# Mutating a minibinder against a DinB-like domain-containing protein

This site on a bacterial DinB-like domain-containing protein posed a mixed chemical problem. Its loops and helix ends placed nonpolar side chains beside charged ones and exposed backbone, so a binder had to cover greasy surface while offering partners to any polar groups it took away from water.

Target sequence: MPTQADKWRRRRIHKPSEEGERMTQEMQKPNADQARDLLRHTVATLAYRAGKALRGAPAHFSEFRPAETSRSAGQILTHLADLMDWALSIARGKEEWHNGPSLSWEEGVRRFFASLQAFDTYLASDSPLEAPVEKLFQGPVADALTHVGQIAMLRRLAGAPIRGESYFRADIVSGRVGLEQTPPKREFD

Starting minibinder, 65 residues long: NPIEDLLAERFARLLEKERAGTATKRERANLIVLAFAFAQRPEPVREAAKAYYDSLPPEDKTFPR

A model of the two together, with the target as the first chain:
């Protein structure tokens, strides 16, 4: 009987193609190195999806909000960078939360990707993670992905939507965490 | 679309404030975004949105990278 394995999971997509054969893998839980590698890939996924939502925003988008009581797009962008700084602080074992400054859209985008790069650099290093991998995803990374979705919706309301995309097919590579990414493989109208 | 209807009403109110000279800086920034959005749509406010957006200087129409 398949125990707890996810039968729809596409194992061949995640296996190193050049390594040849591997021993029978643990079917229930990845080891610590595999978990850290997966987290690092989720950070690259965040970079890809955030970059798409952040590039090409219209003039004054940073101040745009759907209602006076809502966060503006710029406030959400500040929060994205704060989440990445927070993620790094947790990973280093010295958790700190700081509210970042109000910046122009362009400066805010640069800050977000600088913070994201710092977190990825730590994940790529030999330094220990001082918190469980699942908590680092569950908190800061997943929060950031949710907020990227909010920005994508604001783009649509502002008349400057991003196109839909099959992110499953996107060229997302661990360690590639900058604003500029390869072109989408499959977009939709 | 209920959300777009609410935004169109907000556009109309903000445009009235701008014409009256009572719009705040934040209100004007949001008016510019909504003018861009509605100039591209077949909404009742499209002509007003296009007229306002077309009157703006280039710096209010940039799409920075």
């Amino acid at each position: 009987m398949p125990t707890q394995a996810d039968k729809w999971r596409r194992r061949r997509i995640h296996k190193p193609s050049e390594e040849g054969e591997r021993m029978t893998q643990e079917m229930q839980k990845p080891n610590a190195d595999q978990a850290r590698d997966l987290l690092r890939h989720t950070v690259a996924t965040l970079a890809y999806r955030a970059g798409k939502a952040l590039r090409g925003a219209p003039a004054h988008f940073s101040e745009f909000r759907p209602a006076e009581t809502s966060r503006s797009a710029g406030q959400i962008l500040t929060h994205l960078a704060d989440l990445m700084d927070w993620a790094l602080s947790i990973a280093r074992g010295k958790e700190e939360w700081h509210n970042g400054p109000s910046l122009s859209w362009e400066e805010g985008v640069r800050r977000f990707f600088a913070s994201l790069q710092a977190f990825d650099t730590y994940l790529a290093s030999d330094s220990p993670l001082e918190a469980p991998v699942e908590k680092l995803f569950q908190g800061p990374v997943a929060d950031a992905l949710t907020h990227v979705g909010q920005i994508a919706m604001l783009r649509r309301l502002a008349g400057a939507p991003i196109r839909g995309e099959s992110y499953f097919r996107a060229d997302i590579v661990s360690g590639r965490v900058g604003l500029e990414q390869t072109p989408p493989k499959r977009e939709f109208d | 679309n209920p959300i777009e209807d609410l935004l169109a009403e907000r556009f109309a109110r903000l445009l009235e404030k701008e014409r009256a000279g009572t719009a705040t800086k934040r209100e004007r920034a949001n008016l510019i975004v909504l003018a861009f959005a509605f100039a591209q749509r077949p909404e009742p406010v499209r002509e007003a949105a296009k007229a306002y957006y077309d009157s703006l200087p280039p710096e209010d129409k940039t799409f920075p990278r």

All structures and binding changes here were computed from modelled interfaces, and none was measured. A script chose the mutations and applied them to the best design so far.

In the starting model, the binder's second helix lay across target His60, Glu63, Phe64, Ala158 and Gly159. Its first helix reached target Glu68 and Leu157, and its C-terminal tail ran past target Pro58 and Ala59.

## Trial 1: isoleucine 3 to alanine, phenylalanine 36 to methionine

Changing isoleucine 3 to alanine and phenylalanine 36 to methionine was predicted to impair binding. Binder Ile3, in the first helix, had only grazed target Leu157, while Phe36, in the second, had rested on target Gly159. Glycine leaves its backbone open to a flat ring, which a flexible methionine may have replaced poorly. The variant could not be placed reliably, however, and neither mutation could be singled out.

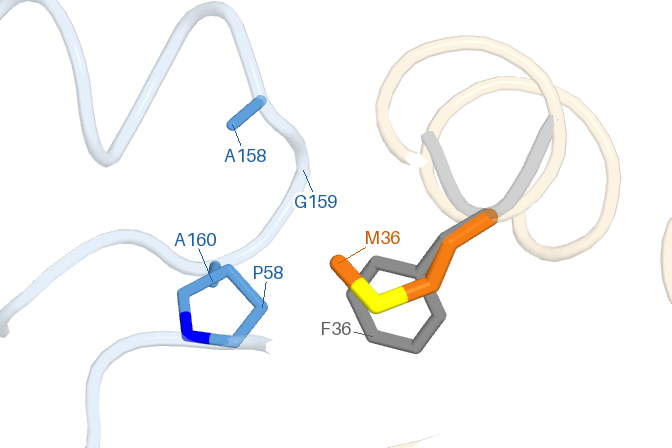
Phenylalanine 36 to methionine, with the old side chain gray, the new one orange, and target Pro58, Ala158, Gly159 and Ala160 blue. Only one of the repeated predictions is pictured each time, with dashes for its possible hydrogen bonds; only those that persist from model to model count as bonds in the text.

## Trial 2: alanine 37 to tyrosine

Alanine 37 to tyrosine scored below the starting design. The alanine's methyl group, on the binder's second helix, had sat against target Ala158. No dependable structure emerged for the variant, but two alanines in contact imply a close approach, and there was probably too little room for a phenol ring.

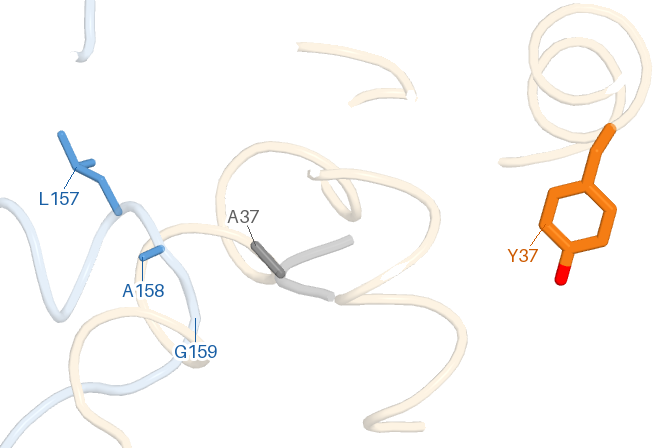
Alanine 37 to tyrosine, overlaid on the earlier design's pose, beside target Leu157, Ala158 and Gly159.

## Trial 3: phenylalanine 36 to lysine, lysine 61 to methionine

The predicted effect of phenylalanine 36 to lysine with lysine 61 to methionine was negative. The pair exchanged the ring over target Gly159 for a charged chain and removed a tail charge that had only skimmed target Ala59. Losing the ring seemed the likelier cost, though the mutations were not separated and the new arrangement was uncertain.

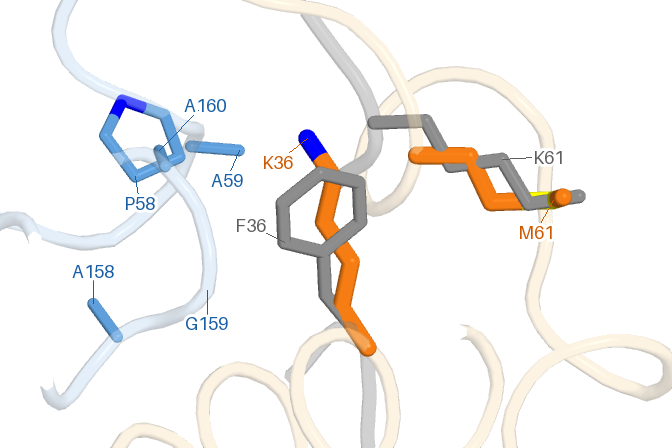
Phenylalanine 36 to lysine and lysine 61 to methionine, with target Pro58, Ala59, Ala158, Gly159 and Ala160.

## Trial 4: valine 33 to alanine, arginine 41 to methionine

Valine 33 to alanine plus arginine 41 to methionine came out behind in the prediction. Binder Val33 had nestled among target His60, Phe64 and Ala158, and binder Arg41, just past the second helix, had hydrogen-bonded to the backbone of target Arg156. Alanine would fill less space, and methionine's side chain cannot donate that bond. Either loss might have mattered, and there was no trustworthy complex to inspect.

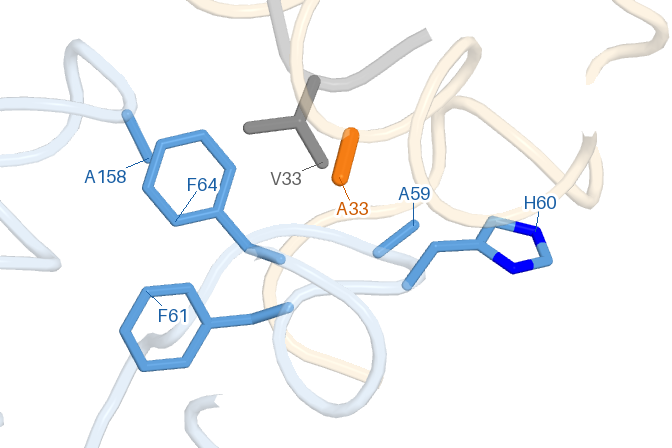
Valine 33 to alanine among target Ala59, His60, Phe61, Phe64 and Ala158.

## Trial 5: leucine 7 to histidine, phenylalanine 63 to tyrosine

Together, leucine 7 to histidine and phenylalanine 63 to tyrosine were computed to be unfavorable, so the starting design stayed in place. Binder Leu7 had leaned on target Leu157, and binder Phe63 on target Pro58. Both replacements brought polar groups to nonpolar contacts, where shedding water may have cost more than it returned. The model left their positions unresolved.

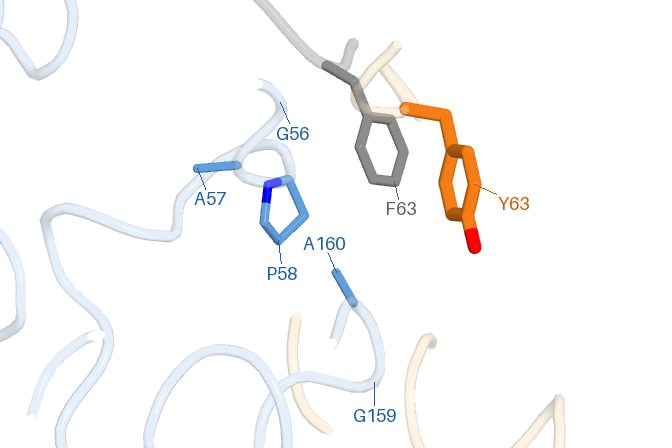
Phenylalanine 63 to tyrosine near target Gly56, Ala57, Pro58, Gly159 and Ala160.

## Trial 6: proline 64 to glutamate

Proline 64 to glutamate was predicted to improve binding. In the binder's tail, the proline had only brushed target Gly56 and Ala57. Glutamate formed backbone-to-backbone hydrogen bonds with both and packed against target Ala57 and Trp105.

Proline lacks an amide hydrogen and restricts the chain's shape, so replacing it plausibly freed the tail to pair with the target loop. No salt bridge appeared to suggest a specific role for the charge. This variant became the best design so far.

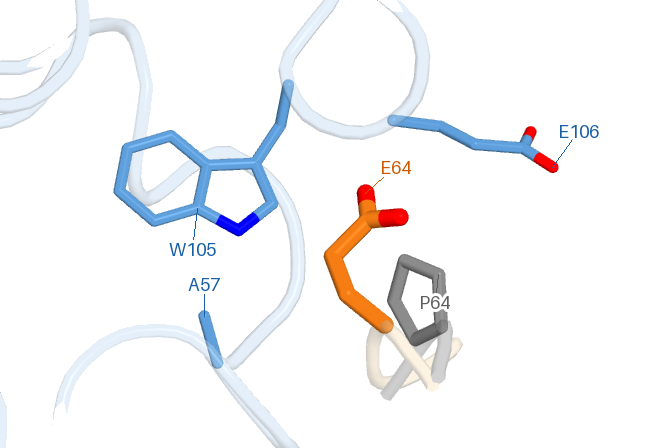
Proline 64 to glutamate beside target Ala57, Trp105 and Glu106.

## Trial 7: alanine 12 to leucine, glutamate 43 to glycine

With alanine 12 to leucine and glutamate 43 to glycine, the design came out far ahead in the prediction. Neither position made a lasting target contact before or after. Elsewhere, the backbone bond to target Gly56 passed from binder Glu64 to binder Arg65, and binder Arg41 lost its bond to target Arg156.

These shifts did not explain so large a gain. Leucine may have steadied the first helix, or glycine eased the loop after the second, but neither was tested alone. Both were carried forward with Glu64 in the new best design so far.

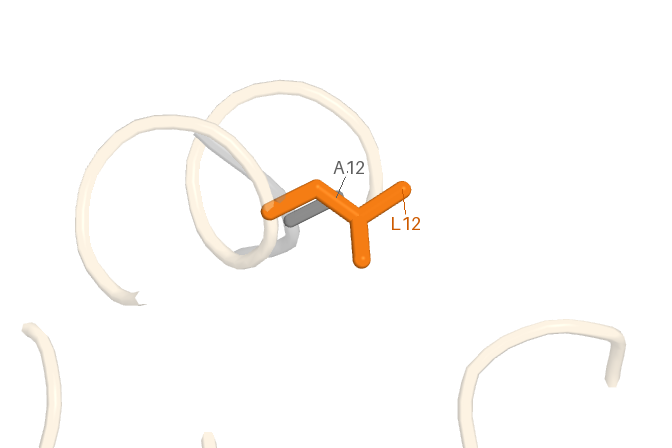
Alanine 12 to leucine, with no target residue near enough to draw.

## Trial 8: glutamate 64 to phenylalanine

Glutamate 64 to phenylalanine scored below the best design so far. The new residue kept glutamate's contacts with target Ala57 and Trp105, reached target Pro58 and Glu106, and added a backbone bond to target Gly56. Binder Thr62 also gained a backbone bond to target Ala59, while binder Leu7 lost a contact it had by then made with target Pro66. The ring may have tugged the binder into a poorer overall fit, but the contacts gave no clear explanation.

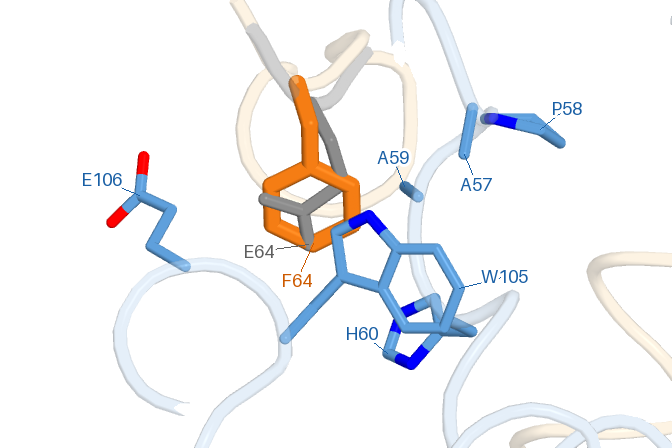
Glutamate 64 to phenylalanine with target Ala57, Pro58, Ala59, His60, Trp105 and Glu106.

## Trial 9: leucine 7 to aspartate, isoleucine 32 to aspartate

Mutating leucine 7 to aspartate and isoleucine 32 to aspartate was computed to be strongly unfavorable. Binder Leu7 had covered target Pro66 and Leu157, and binder Ile32 had lain against target His60. The variant found no convincing placement. Short carboxylates are costly to bury and offer little nonpolar surface, which probably made them poor substitutes at one or both positions.

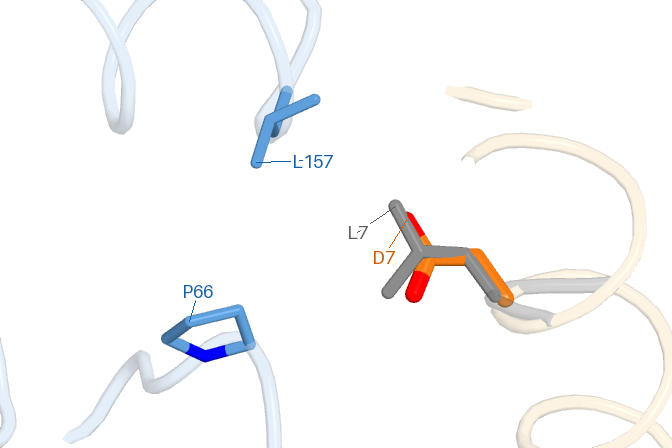
Leucine 7 to aspartate, overlaid on the earlier design's pose, near target Pro66 and Leu157.

## Trial 10: alanine 29 to leucine

Alanine 29 to leucine came out far behind in the prediction. Either side chain at this second-helix position touched target His60 and Glu63. With leucine, binder Ile3 settled onto target Leu157, while binder Arg65 lost its backbone bond to target Gly56. The extra bulk found no new partner and may have levered the binder out of its previous seating.

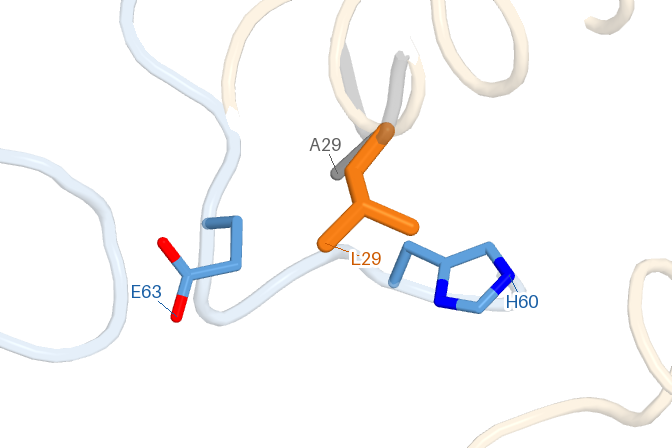
Alanine 29 to leucine against target His60 and Glu63.

## Trial 11: arginine 10 to leucine

Arginine 10 to leucine was predicted to impair binding severely. From the first helix, binder Arg10 had formed a salt bridge with target Glu68 and a hydrogen bond to the backbone of target Arg65. Leucine's side chain can do neither, and the complex could no longer be modelled with confidence. As the only mutation, it gave good reason to regard the arginine as a polar anchor.

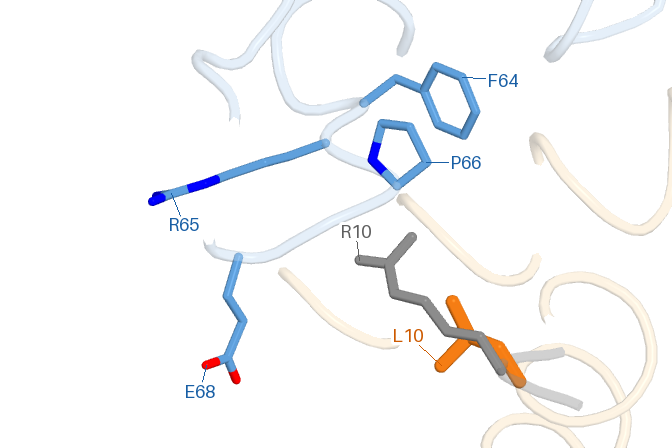
Arginine 10 to leucine beside target Phe64, Arg65, Pro66 and Glu68.

## Trial 12: valine 33 to isoleucine, phenylalanine 36 to arginine

For valine 33 to isoleucine with phenylalanine 36 to arginine, the predicted effect was negative. Isoleucine kept valine's partners and added target Pro58 and Phe61. Binder Phe36 had by now been touching target Pro58 as well as Gly159, and arginine retained only Pro58. The tail gained packing against target Gly56 and backbone bonds to target Gly56 and Ala59.

Uncovering target Gly159 may have outweighed those additions, in line with trials 1 and 3, although crowding by isoleucine was also possible.

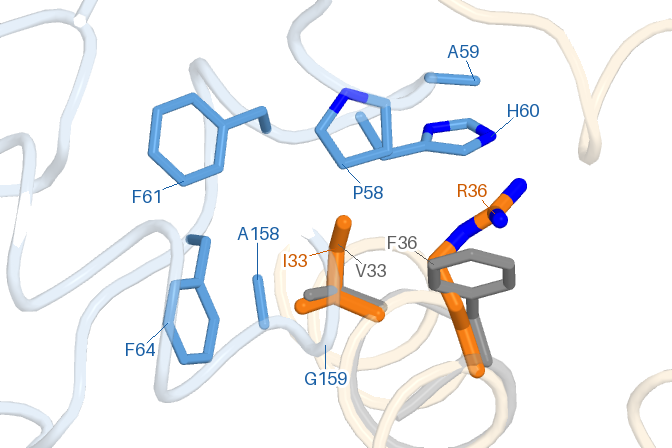
Valine 33 to isoleucine and phenylalanine 36 to arginine, with target Pro58, Ala59, His60, Phe61, Phe64, Ala158 and Gly159.

## Trial 13: lysine 61 to arginine

Lysine 61 to arginine scored far below the best design so far. Both tail residues carried a positive charge and made only glancing contact with target Ala59. Binder Thr62 gained a backbone bond to that alanine, and binder Leu7 slipped off target Pro66. The same exchange had appeared in trial 8, but it hardly accounted for a drop this large.

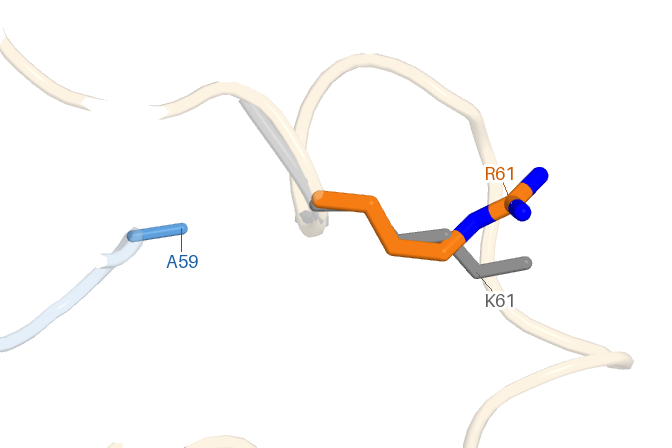
Lysine 61 to arginine near target Ala59.

## Trial 14: arginine 10 to asparagine, phenylalanine 36 to methionine

The combination of arginine 10 to asparagine and phenylalanine 36 to methionine was computed to be highly unfavorable, and its bound geometry was unclear. Asparagine can donate hydrogen bonds, but it lacks the charge and reach that arginine had offered target Glu68. Methionine removed the ring from target Pro58 and Gly159. Given trial 11, losing the arginine could have been enough.

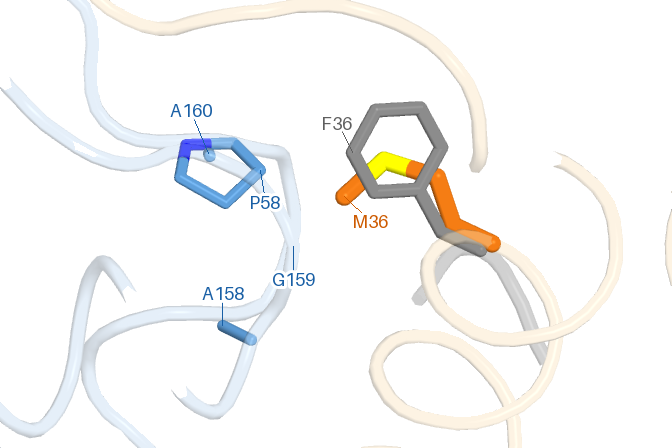
Phenylalanine 36 to methionine near target Pro58, Ala158, Gly159 and Ala160.

## Trial 15: arginine 10 to valine, glutamate 64 to lysine

Arginine 10 to valine with glutamate 64 to lysine had a large negative predicted effect. Valine could not reproduce the polar links to target Arg65 and Glu68. Lysine reversed a charge beside target Trp105, though in principle it could have kept the backbone bond to target Ala57. Without a reliable structure its role stayed unknown, and the missing arginine was again the simplest explanation.

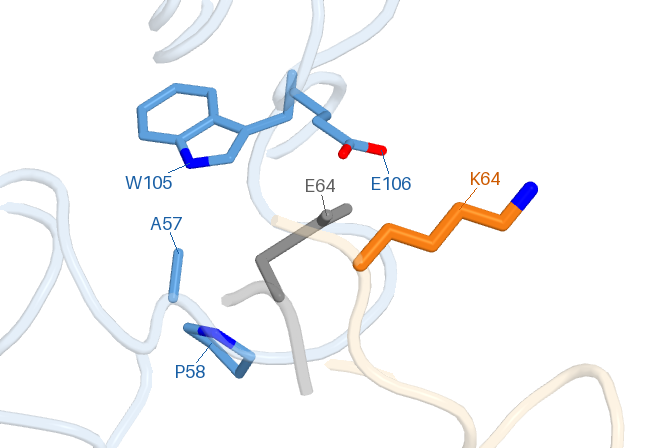
Glutamate 64 to lysine with target Ala57, Pro58, Trp105 and Glu106.

## Trial 16: leucine 34 to isoleucine, arginine 65 to glutamine

Changing leucine 34 to isoleucine and arginine 65 to glutamine was predicted to impair binding greatly. Binder residue 34 still met target Phe64, but the binder's terminal residue lost its backbone bond to target Gly56 and held no consistent contact. Since glutamine has the same backbone, that loss was presumably indirect. A looser tail or awkward branching within the second helix could each have contributed.

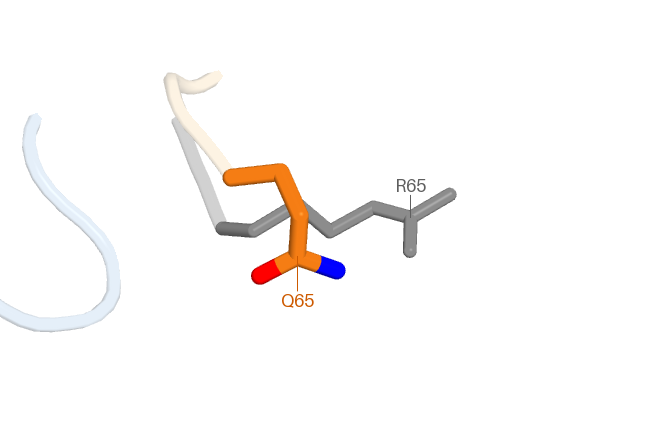
Arginine 65 to glutamine, with no target residue close enough to show.

## Trial 17: leucine 7 to methionine, isoleucine 32 to leucine

Leucine 7 to methionine and isoleucine 32 to leucine left the design far behind in the prediction. Methionine kept target Pro66 but traded target Leu157 for Phe64, while binder residue 32 stayed on target His60. Binder Asp60 lost its hydrogen bond to that histidine, and binder Arg65 lost its bond to target Gly56. Both replacements were nonpolar, which suggested that shape also mattered at one or both positions.

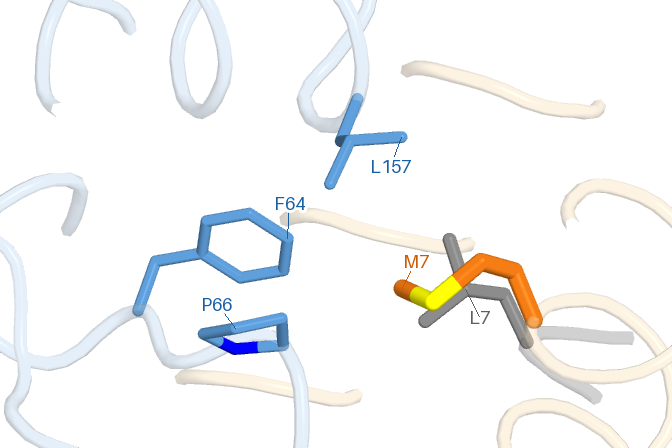
Leucine 7 to methionine beside target Phe64, Pro66 and Leu157.

## The best design overall

The design from trial 7 scored far above the start and had a confidently predicted interface. It carried proline 64 to glutamate, alanine 12 to leucine and glutamate 43 to glycine.

Final sequence: NPIEDLLAERFLRLLEKERAGTATKRERANLIVLAFAFAQRPGPVREAAKAYYDSLPPEDKTFER

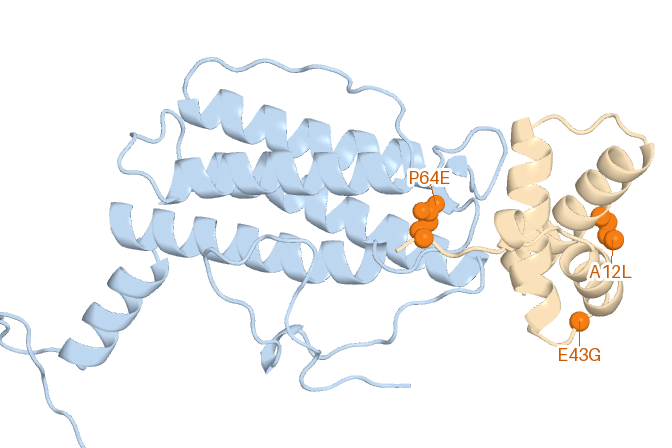
The whole final complex, with the target pale blue, the binder pale orange and the side chains that differ from the start as orange spheres.

## What the predictions favored against this target

The predictions favored a closely fitted nonpolar face. On the binder, that meant small alanines at 29 and 37, aliphatic Ile32, Val33 and Leu34 around target His60 and Phe64, aromatic Phe36 over target Pro58 and Gly159, and Leu7 against target Pro66 and Leu157. Single mutations supported keeping the alanines small, while evidence for the others came from pairs.

Among polar contacts, binder Arg10 had the clearest support, since every variant lacking it fared far worse. Binder Arg26 also paired with target Glu68, and binder Asn30 and Gln40 bonded to target backbone, though these positions were never varied.

In the tail, the predictions favored backbone pairing with target Gly56 and Ala57, with glutamate preferred over proline or phenylalanine at binder position 64, and with binder Lys61, Phe63 and Arg65 retained. Away from the interface, binder Leu12 and Gly43 were favored as a pair.

The changes to avoid were added bulk at the close-fitting alanines, loss of the anchoring arginine and, less certainly, polar groups on the nonpolar face. Neither a conservative substitution nor a longer list of contacts ensured better predicted binding.